Student: The target is the Mediator complex subunit 15 KIX domain-containing protein from Claviceps, possibly just one domain of it: MVENTQQTAGSGQMAPQQPQRPPTEVPLHRIIYQTIINDSQTTPSTMAWQLDTNANERMGLTMDLISNIALAVHDIGHVRAAELGCNFEQEMFHKSPSKEAYHQAMANKILDFYKKKQENESRIQSAGGTPSANSTS

The starting antibody Fv is: VH: EVQLQQSGAELVKPGASVKLSCKASGYTLTSNGVHWVKQRPGRGLEWIGRIRSDPVLVKYNEKFKSKATLTVDKPSSTAYMQLSSLTSEDSAVYYCARLPWSPADHDDYWGQGTTLTVSS VL: QAVVTQESALTTSPGETVTLTCRSSTGDLGYGYLVNWVQEKPDHLFTGLIGGWGKPFPGVPARFSGSLIGNKAALTITGAQTEDEAIYFCALLILTTYVFGGGTKLTVL

The two are predicted to dock like this:
Amino acid sequence: MVENTQQTAGSGQMAPQQPQRPPTEVPLHRIIYQTIINDSQTTPSTMAWQLDTNANERMGLTMDLISNIALAVHDIGHVRAAELGCNFEQEMFHKSPSKEAYHQAMANKILDFYKKKQENESRIQSAGGTPSANSTS
Amino acid sequence: EVQLQQSGAELVKPGASVKLSCKASGYTLTSNGVHWVKQRPGRGLEWIGRIRSDPVLVKYNEKFKSKATLTVDKPSSTAYMQLSSLTSEDSAVYYCARLPWSPADHDDYWGQGTTLTVSS
Amino acid sequence: QAVVTQESALTTSPGETVTLTCRSSTGDLGYGYLVNWVQEKPDHLFTGLIGGWGKPFPGVPARFSGSLIGNKAALTITGAQTEDEAIYFCALLILTTYVFGGGTKLTVL
Repeated sequence: MVENTQQTAGSGQMAPQQPQRPPTEVPLHRIIYQTIINDSQTTPSTMAWQLDTNANERMGLTMDLISNIALAVHDIGHVRAAELGCNFEQEMFHKSPSKEAYHQAMANKILDFYKKKQENESRIQSAGGTPSANSTS
Repeated sequence: EVQLQQSGAELVKPGASVKLSCKASGYTLTSNGVHWVKQRPGRGLEWIGRIRSDPVLVKYNEKFKSKATLTVDKPSSTAYMQLSSLTSEDSAVYYCARLPWSPADHDDYWGQGTTLTVSS
Repeated sequence: QAVVTQESALTTSPGETVTLTCRSSTGDLGYGYLVNWVQEKPDHLFTGLIGGWGKPFPGVPARFSGSLIGNKAALTITGAQTEDEAIYFCALLILTTYVFGGGTKLTVL
């Protein structure tokens, strides 16, 4: 979803690019990639490390994040997971002071969702499971 | 030019572990990373998992989570796969590969394969 | 847990057009999927053919093309040649998980 915002001085940034909700026939990978391309075209890079980071590099981390969101958040679906992942990645890409900070922010968020996935699996196991009581009689 | 050089053939006993290596040159493991693939006769190809560096991120096929451990050494641009508790079912050719990861990836590269034989 | 199905074997002749198919058990290949095609020649020689946009990779002959409709991907060889005799795998990237098909043995007589 593209937001139209009137920015005043000081906040200066355009609204993040978000993937549009796709028709069922358009591959999500293509939509995400195009969203990254559109973001680069509409939000100029202000730092050298951003110019050294191409759309394929951004796509790789974005997909890892989206995948972990989709696994961790119950019933979210791939489209909404892509919206959240793209939004976070765009914020980190444009606001991080270095490539290392960008990588770390992405890795930390990915790890957060991985831990949420692990926690959810433990809850489902506990909530759904009476341990098998083996009756040997 | 991108090249993936794999370690040589291994003959190991059941129950042992083995560590296979894959040295990447011509690209870094920071974006697309390295994928590992198992091939047995008549069984086609099985994806084991993927590892990248900067940051280090790993994704496993659930079938292989307890069998394989992927690591990477960034200074040498070398990825490793350790296979544990080996059985005859682990006898296969193992490839490392750079596989497409985004729609804009327009190539892939395969290592030459490492033959693993698990025999008593 | 996706299962990818391909024809086990196909036979064609030089100059003929042949189409190899790849189907997913989990439904629409367009959603969340990236479809690739890989050729295996004798001596375990793997060559990527077609990437996610359906175009041949650099250096791949123009006779190879890919398409994707619904839950079916197709690799078409327009004007097959004897050197095209090989095993062809489709590979699906479902978000961040790859699944390979069983491979199609193509014979060119």

Tutor: Every structure and every effect on binding here is a computer prediction, not a measurement.

Student: What comes of phenylalanine in place of H:Trp101, threonine in place of H:Ser102 and serine in place of L:Trp53?

Tutor: Computed binding goes up, and this becomes the working design. H: and L: mark the heavy and light chains, each numbered sequentially; unprefixed residues are the target's. In CDR-H3, H:Phe101 settles against Gly60 and Met63, which tryptophan only grazed. H:Thr102 keeps the hydrogen bond to Asn56 and adds packing there, while L:Ser53 largely gives up Arg30. A snugger CDR-H3 may explain the gain, though no swap is isolated.

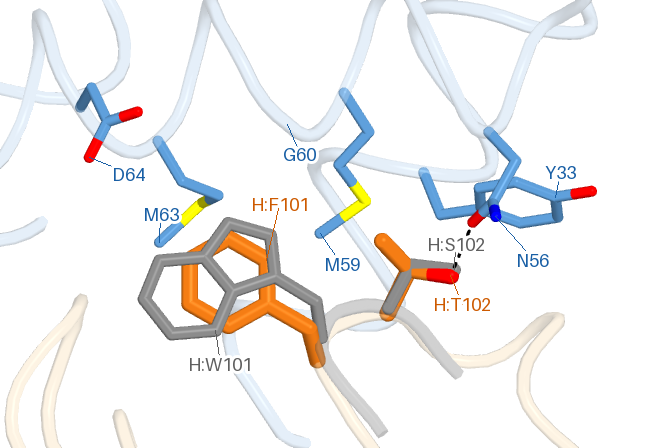
H:Phe101 and H:Thr102 near Asn56, Met59, Gly60 and Met63, with old side chains gray, new ones orange and the target blue. Only one of the repeated predictions is pictured each time, with dashes for its possible hydrogen bonds; only those that persist from model to model count as bonds in the text.

Student: And histidine in place of H:Arg50, leucine in place of L:Tyr33 and tryptophan in place of L:Leu95?

Tutor: Predicted binding is weaker. Shorter, mostly neutral histidine loses arginine's salt bridge to Asp64, although H:Lys59 forms one as the pose shifts. In CDR-L3, L:Trp95 adds Ile66 but loses a backbone hydrogen bond to His29. Position L:33 is marginal either way.

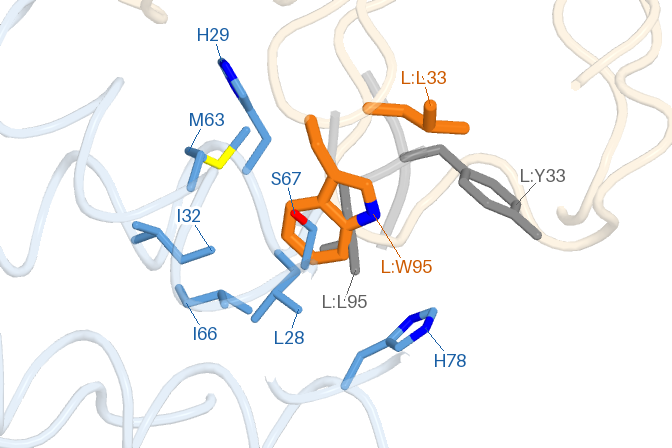
L:Trp95 and L:Leu33 near His29, Met63, Ile66 and His78.

Student: What about aspartate in place of H:Ser31 and glutamate in place of H:Pro103?

Tutor: That is a poorer predicted binder. H:Glu103 gains a salt bridge to Arg30 but loses proline's packing on His29 and Met59. In CDR-H1, H:Asp31 puts negative charge beside Glu57, where serine was neutral. Either cost could outweigh the new bridge.

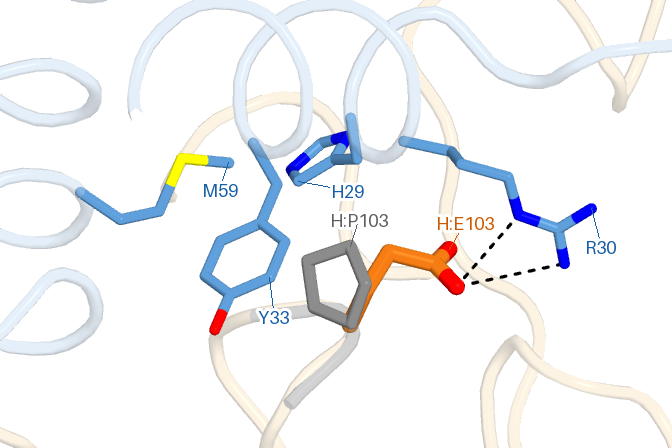
H:Glu103 near His29, Arg30, Tyr33 and Met59.

Student: Suppose we take methionine in place of L:Tyr31, threonine in place of L:Leu95 and tyrosine in place of L:Thr96?

Tutor: Computed binding falls sharply. Smaller L:Thr95 keeps only His78, losing Met63, Ser67 and the bond to His29. L:Tyr96 loses threonine's hydrogen bond to Ser67. L:Met31 leaves Arg21 and Val79 for Leu28, His29 and Met63, apparently without compensating.

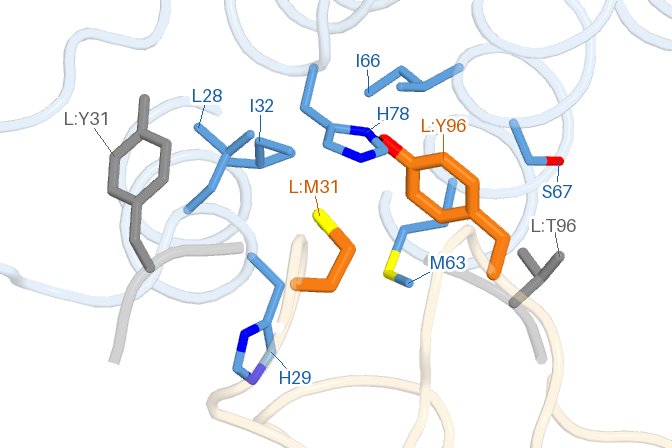
L:Tyr96 and L:Met31 near Leu28, His29, Met63 and Ser67.

Student: How about asparagine in place of H:Thr102 and isoleucine in place of L:Leu95?

Tutor: Predicted binding is much weaker. H:Asn102 still touches Asn56 and Met59 but lacks threonine's hydrogen bond. L:Ile95 keeps leucine's contacts and adds Ile66. The missing bond is a suspect, though the contacts hardly explain so large a drop.

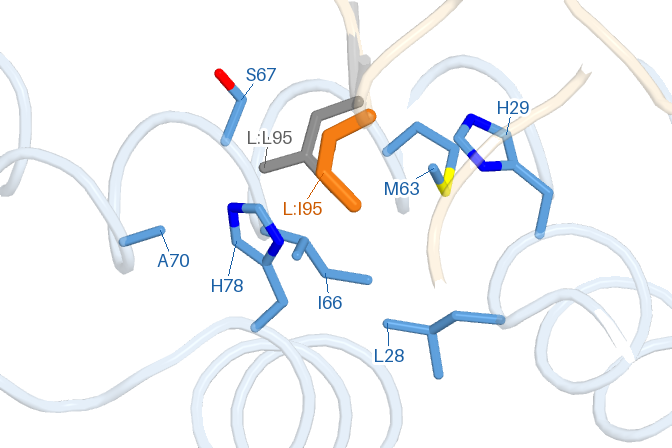
L:Ile95 near His29, Met63, Ile66, Ser67 and His78.

Student: Next, threonine in place of H:Pro55, leucine in place of H:Phe101 and glycine in place of H:Asp105?

Tutor: This variant is a far poorer predicted binder. In CDR-H2, proline lay against Leu61, His103 and Ala107; threonine retains only Ala107. H:Leu101 loses the packing on Gly60 and Met63, and H:Asp105 had only brushed Asn56. Both rings probably supplied a fit their replacements lack.

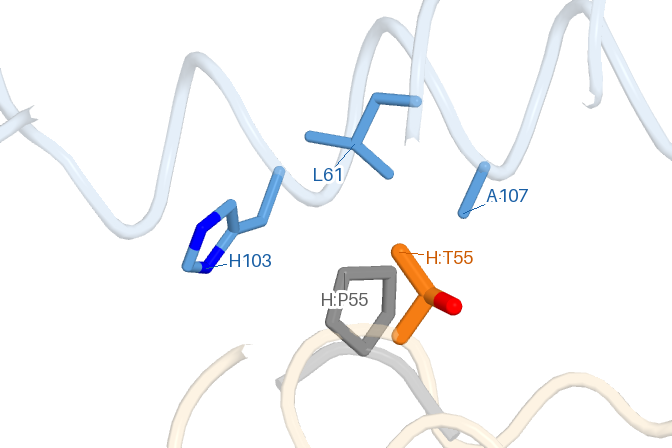
H:Thr55 near Leu61, His103 and Ala107.

Student: What follows from leucine in place of H:Arg50 with isoleucine in place of L:Leu95?

Tutor: Computed binding drops steeply. The complex is too uncertain to read contacts from. Leucine cannot form arginine's salt bridge to Asp64, but both variants containing L:Ile95 fare badly, so either swap may be responsible.

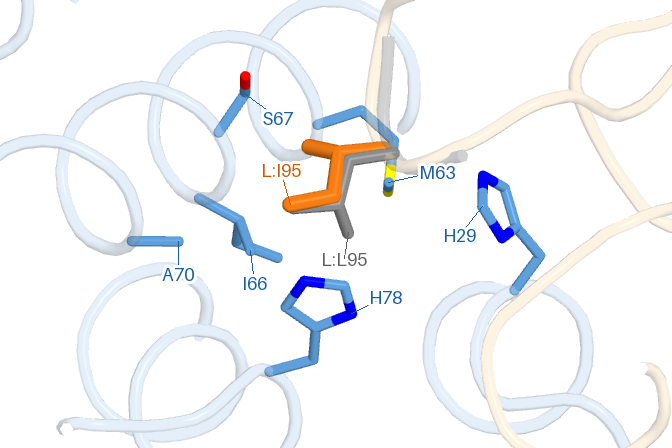
L:Ile95, laid onto the working design's pose, near His29, Met63, Ser67 and His78.

Student: And alanine in place of H:Leu57 with serine in place of L:Thr96?

Tutor: Predicted binding weakens greatly. Alanine seems too short to reach Asp64 and Ile110 as leucine did. L:Ser96 hydrogen-bonds to Asp64 instead of Ser67, and neighbouring L:Leu95 loses its bond to His29. Threonine's methyl may help position this loop.

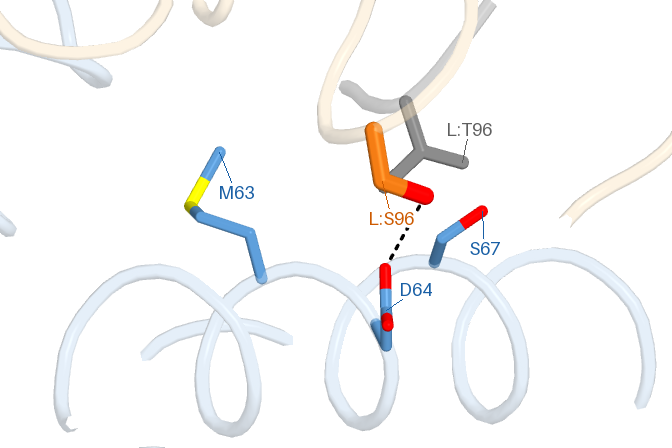
L:Ser96 near Met63, Asp64 and Ser67.

Student: How do tyrosine in place of H:Arg52, glutamate in place of L:Tyr31 and leucine in place of L:Ile94 fare?

Tutor: They make a much poorer predicted binder. H:Tyr52 rests on Gly60 rather than arginine's partner Leu61, and nearby H:Leu57 loses Asp64 and Ile110. L:Glu31 gives up the aromatic ring's packing on Arg21 and Val79, while L:94 loses a faint touch on His78. Lost packing on both chains plausibly adds up.

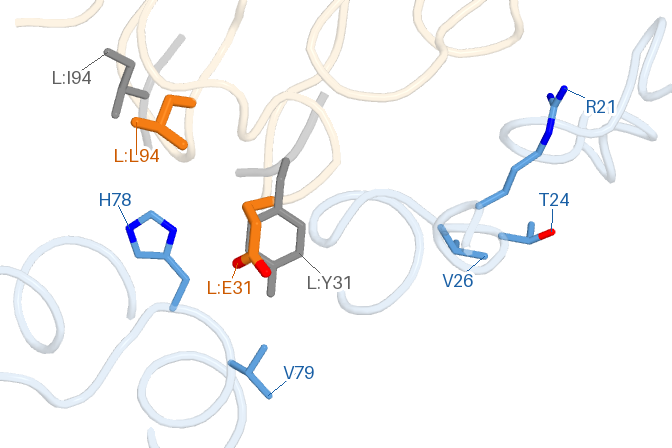
L:Glu31 and L:Leu94 near Arg21, His78 and Val79.

Student: What happens with lysine in place of H:Arg50, glutamine in place of H:Phe101 and asparagine in place of H:Ala104?

Tutor: Computed binding goes down. Lysine preserves the Asp64 salt bridge, which points suspicion toward CDR-H3. Polar H:Gln101 loses the ring's packing on Gly60 and Met63, and H:Asn104 keeps Tyr33 but loses Asn56.

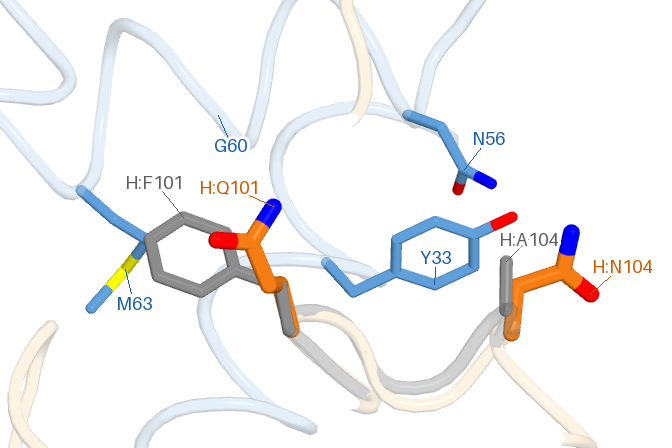
H:Asn104 and H:Gln101 near Tyr33, Asn56, Gly60 and Met63.

Student: Then leucine in place of H:Arg52 and asparagine in place of L:Thr96?

Tutor: Predicted binding is far weaker. H:Leu52 scarcely reaches Leu61, where the longer arginine packed. L:Asn96 hydrogen-bonds to both Asp64 and Ser67 but loses Met63, and the pose moves. Extra polar bonding apparently cannot replace the lost packing.

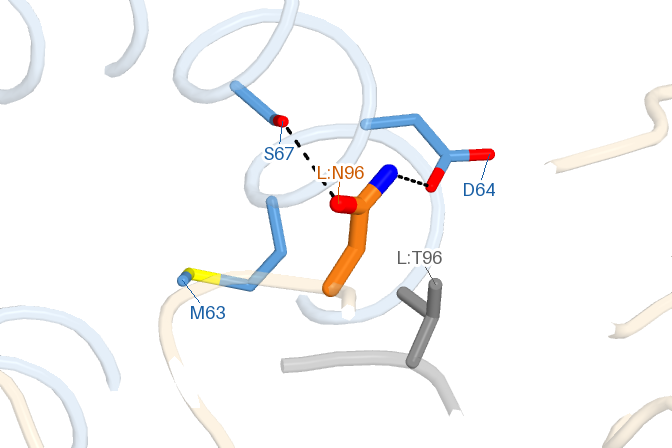
L:Asn96 near Met63, Asp64 and Ser67.

Student: What about glutamate in place of H:Asp54 and isoleucine in place of H:Leu57?

Tutor: Predicted binding is stronger, and this is now the working design. H:Glu54 packs against His103, replacing a backbone hydrogen bond. H:Ile57 keeps Asp64 but releases Ile110. Elsewhere, framework L:Gly70 gains a backbone hydrogen bond to Glu25, and L:Thr96 loses Asp64. These trades do not clearly explain the gain.

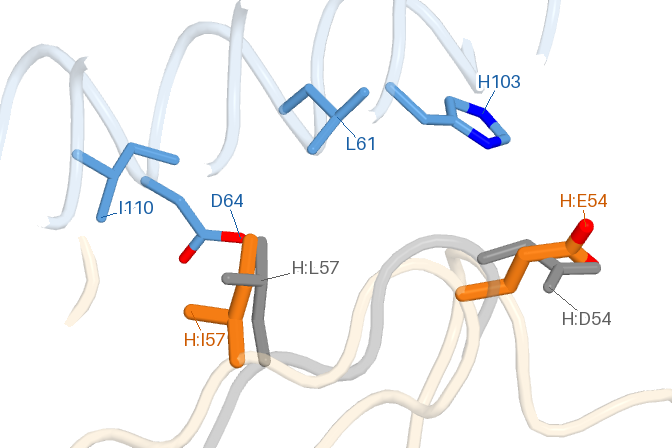
H:Ile57 and H:Glu54 near Leu61, Asp64, His103 and Ile110.

Student: And isoleucine in place of H:Arg52 with glycine in place of L:Ile94?

Tutor: Computed binding goes down a long way. In the working design, H:Arg52 both packs on Leu61 and forms a salt bridge to Asp64; short, uncharged isoleucine only skims them. L:Gly94 gains a backbone hydrogen bond to His29, but H:Phe101 loses Met63. Arginine's reach and charge probably both matter.

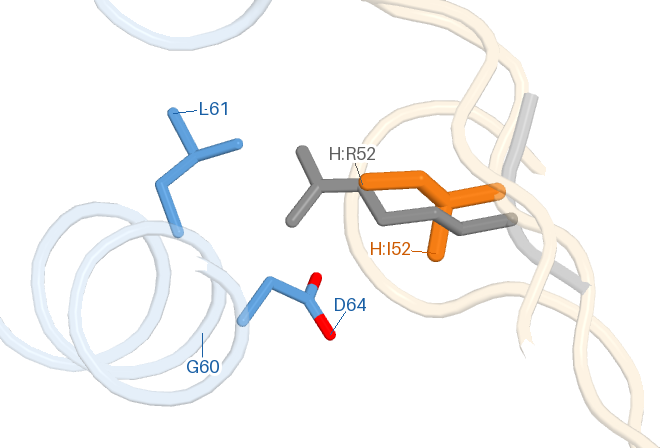
H:Ile52 near Gly60, Leu61 and Asp64.

Student: What of glutamate in place of H:Pro100, asparagine in place of L:Lys55 and glycine in place of L:Ile94?

Tutor: The result is a poorer predicted binder. None of these positions makes firm contact before or after, yet the pose shifts: H:Phe101 leaves Gly60 and Met63, and H:Ile57 leaves Asp64. Removing proline and adding glycine may loosen the loops.

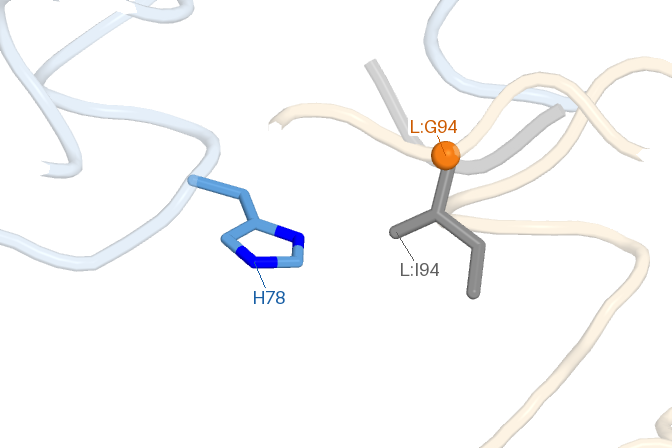
L:Gly94 near His78.

Student: Which design is best overall?

Tutor: The one carrying H:Glu54, H:Ile57, H:Phe101, H:Thr102 and L:Ser53, a far better predicted binder than the start, with a confidently modelled interface: VH: EVQLQQSGAELVKPGASVKLSCKASGYTLTSNGVHWVKQRPGRGLEWIGRIRSEPVIVKYNEKFKSKATLTVDKPSSTAYMQLSSLTSEDSAVYYCARLPFTPADHDDYWGQGTTLTVSS VL: QAVVTQESALTTSPGETVTLTCRSSTGDLGYGYLVNWVQEKPDHLFTGLIGGSGKPFPGVPARFSGSLIGNKAALTITGAQTEDEAIYFCALLILTTYVFGGGTKLTVL

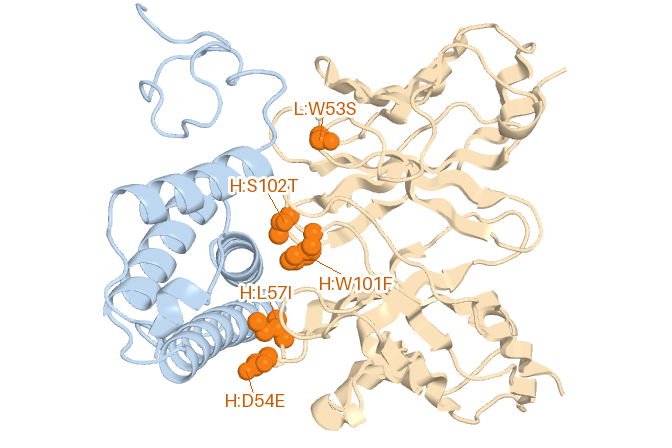
The whole final complex, target pale blue and binder pale orange, with side chains that differ from the start as orange spheres.

Student: So what does this target want?

Tutor: The predictions favor close packing along the helix from Asn56 to Ser67, with positive charge at Asp64, supplied by H:Arg50 and H:Arg52. They favor phenylalanine at H:101 over Gly60 and Met63, and threonines at H:102 and L:96 that both pack and hydrogen-bond, to Asn56 and Ser67 respectively. Around these, H:Pro55 covers Leu61 and His103 beside H:Glu54, H:Pro103 meets His29, Arg30 and Tyr33, and L:Leu95 spans Met63 to His78. H:57 seems to need a hydrophobic side chain large enough to reach Asp64.

Because swaps came in groups, single-position lessons remain inferences. Still, the predictions argue against uncharged replacements for those arginines, removing the prolines, placing an acid beside Glu57, or trading fitted packing for an extra polar bond.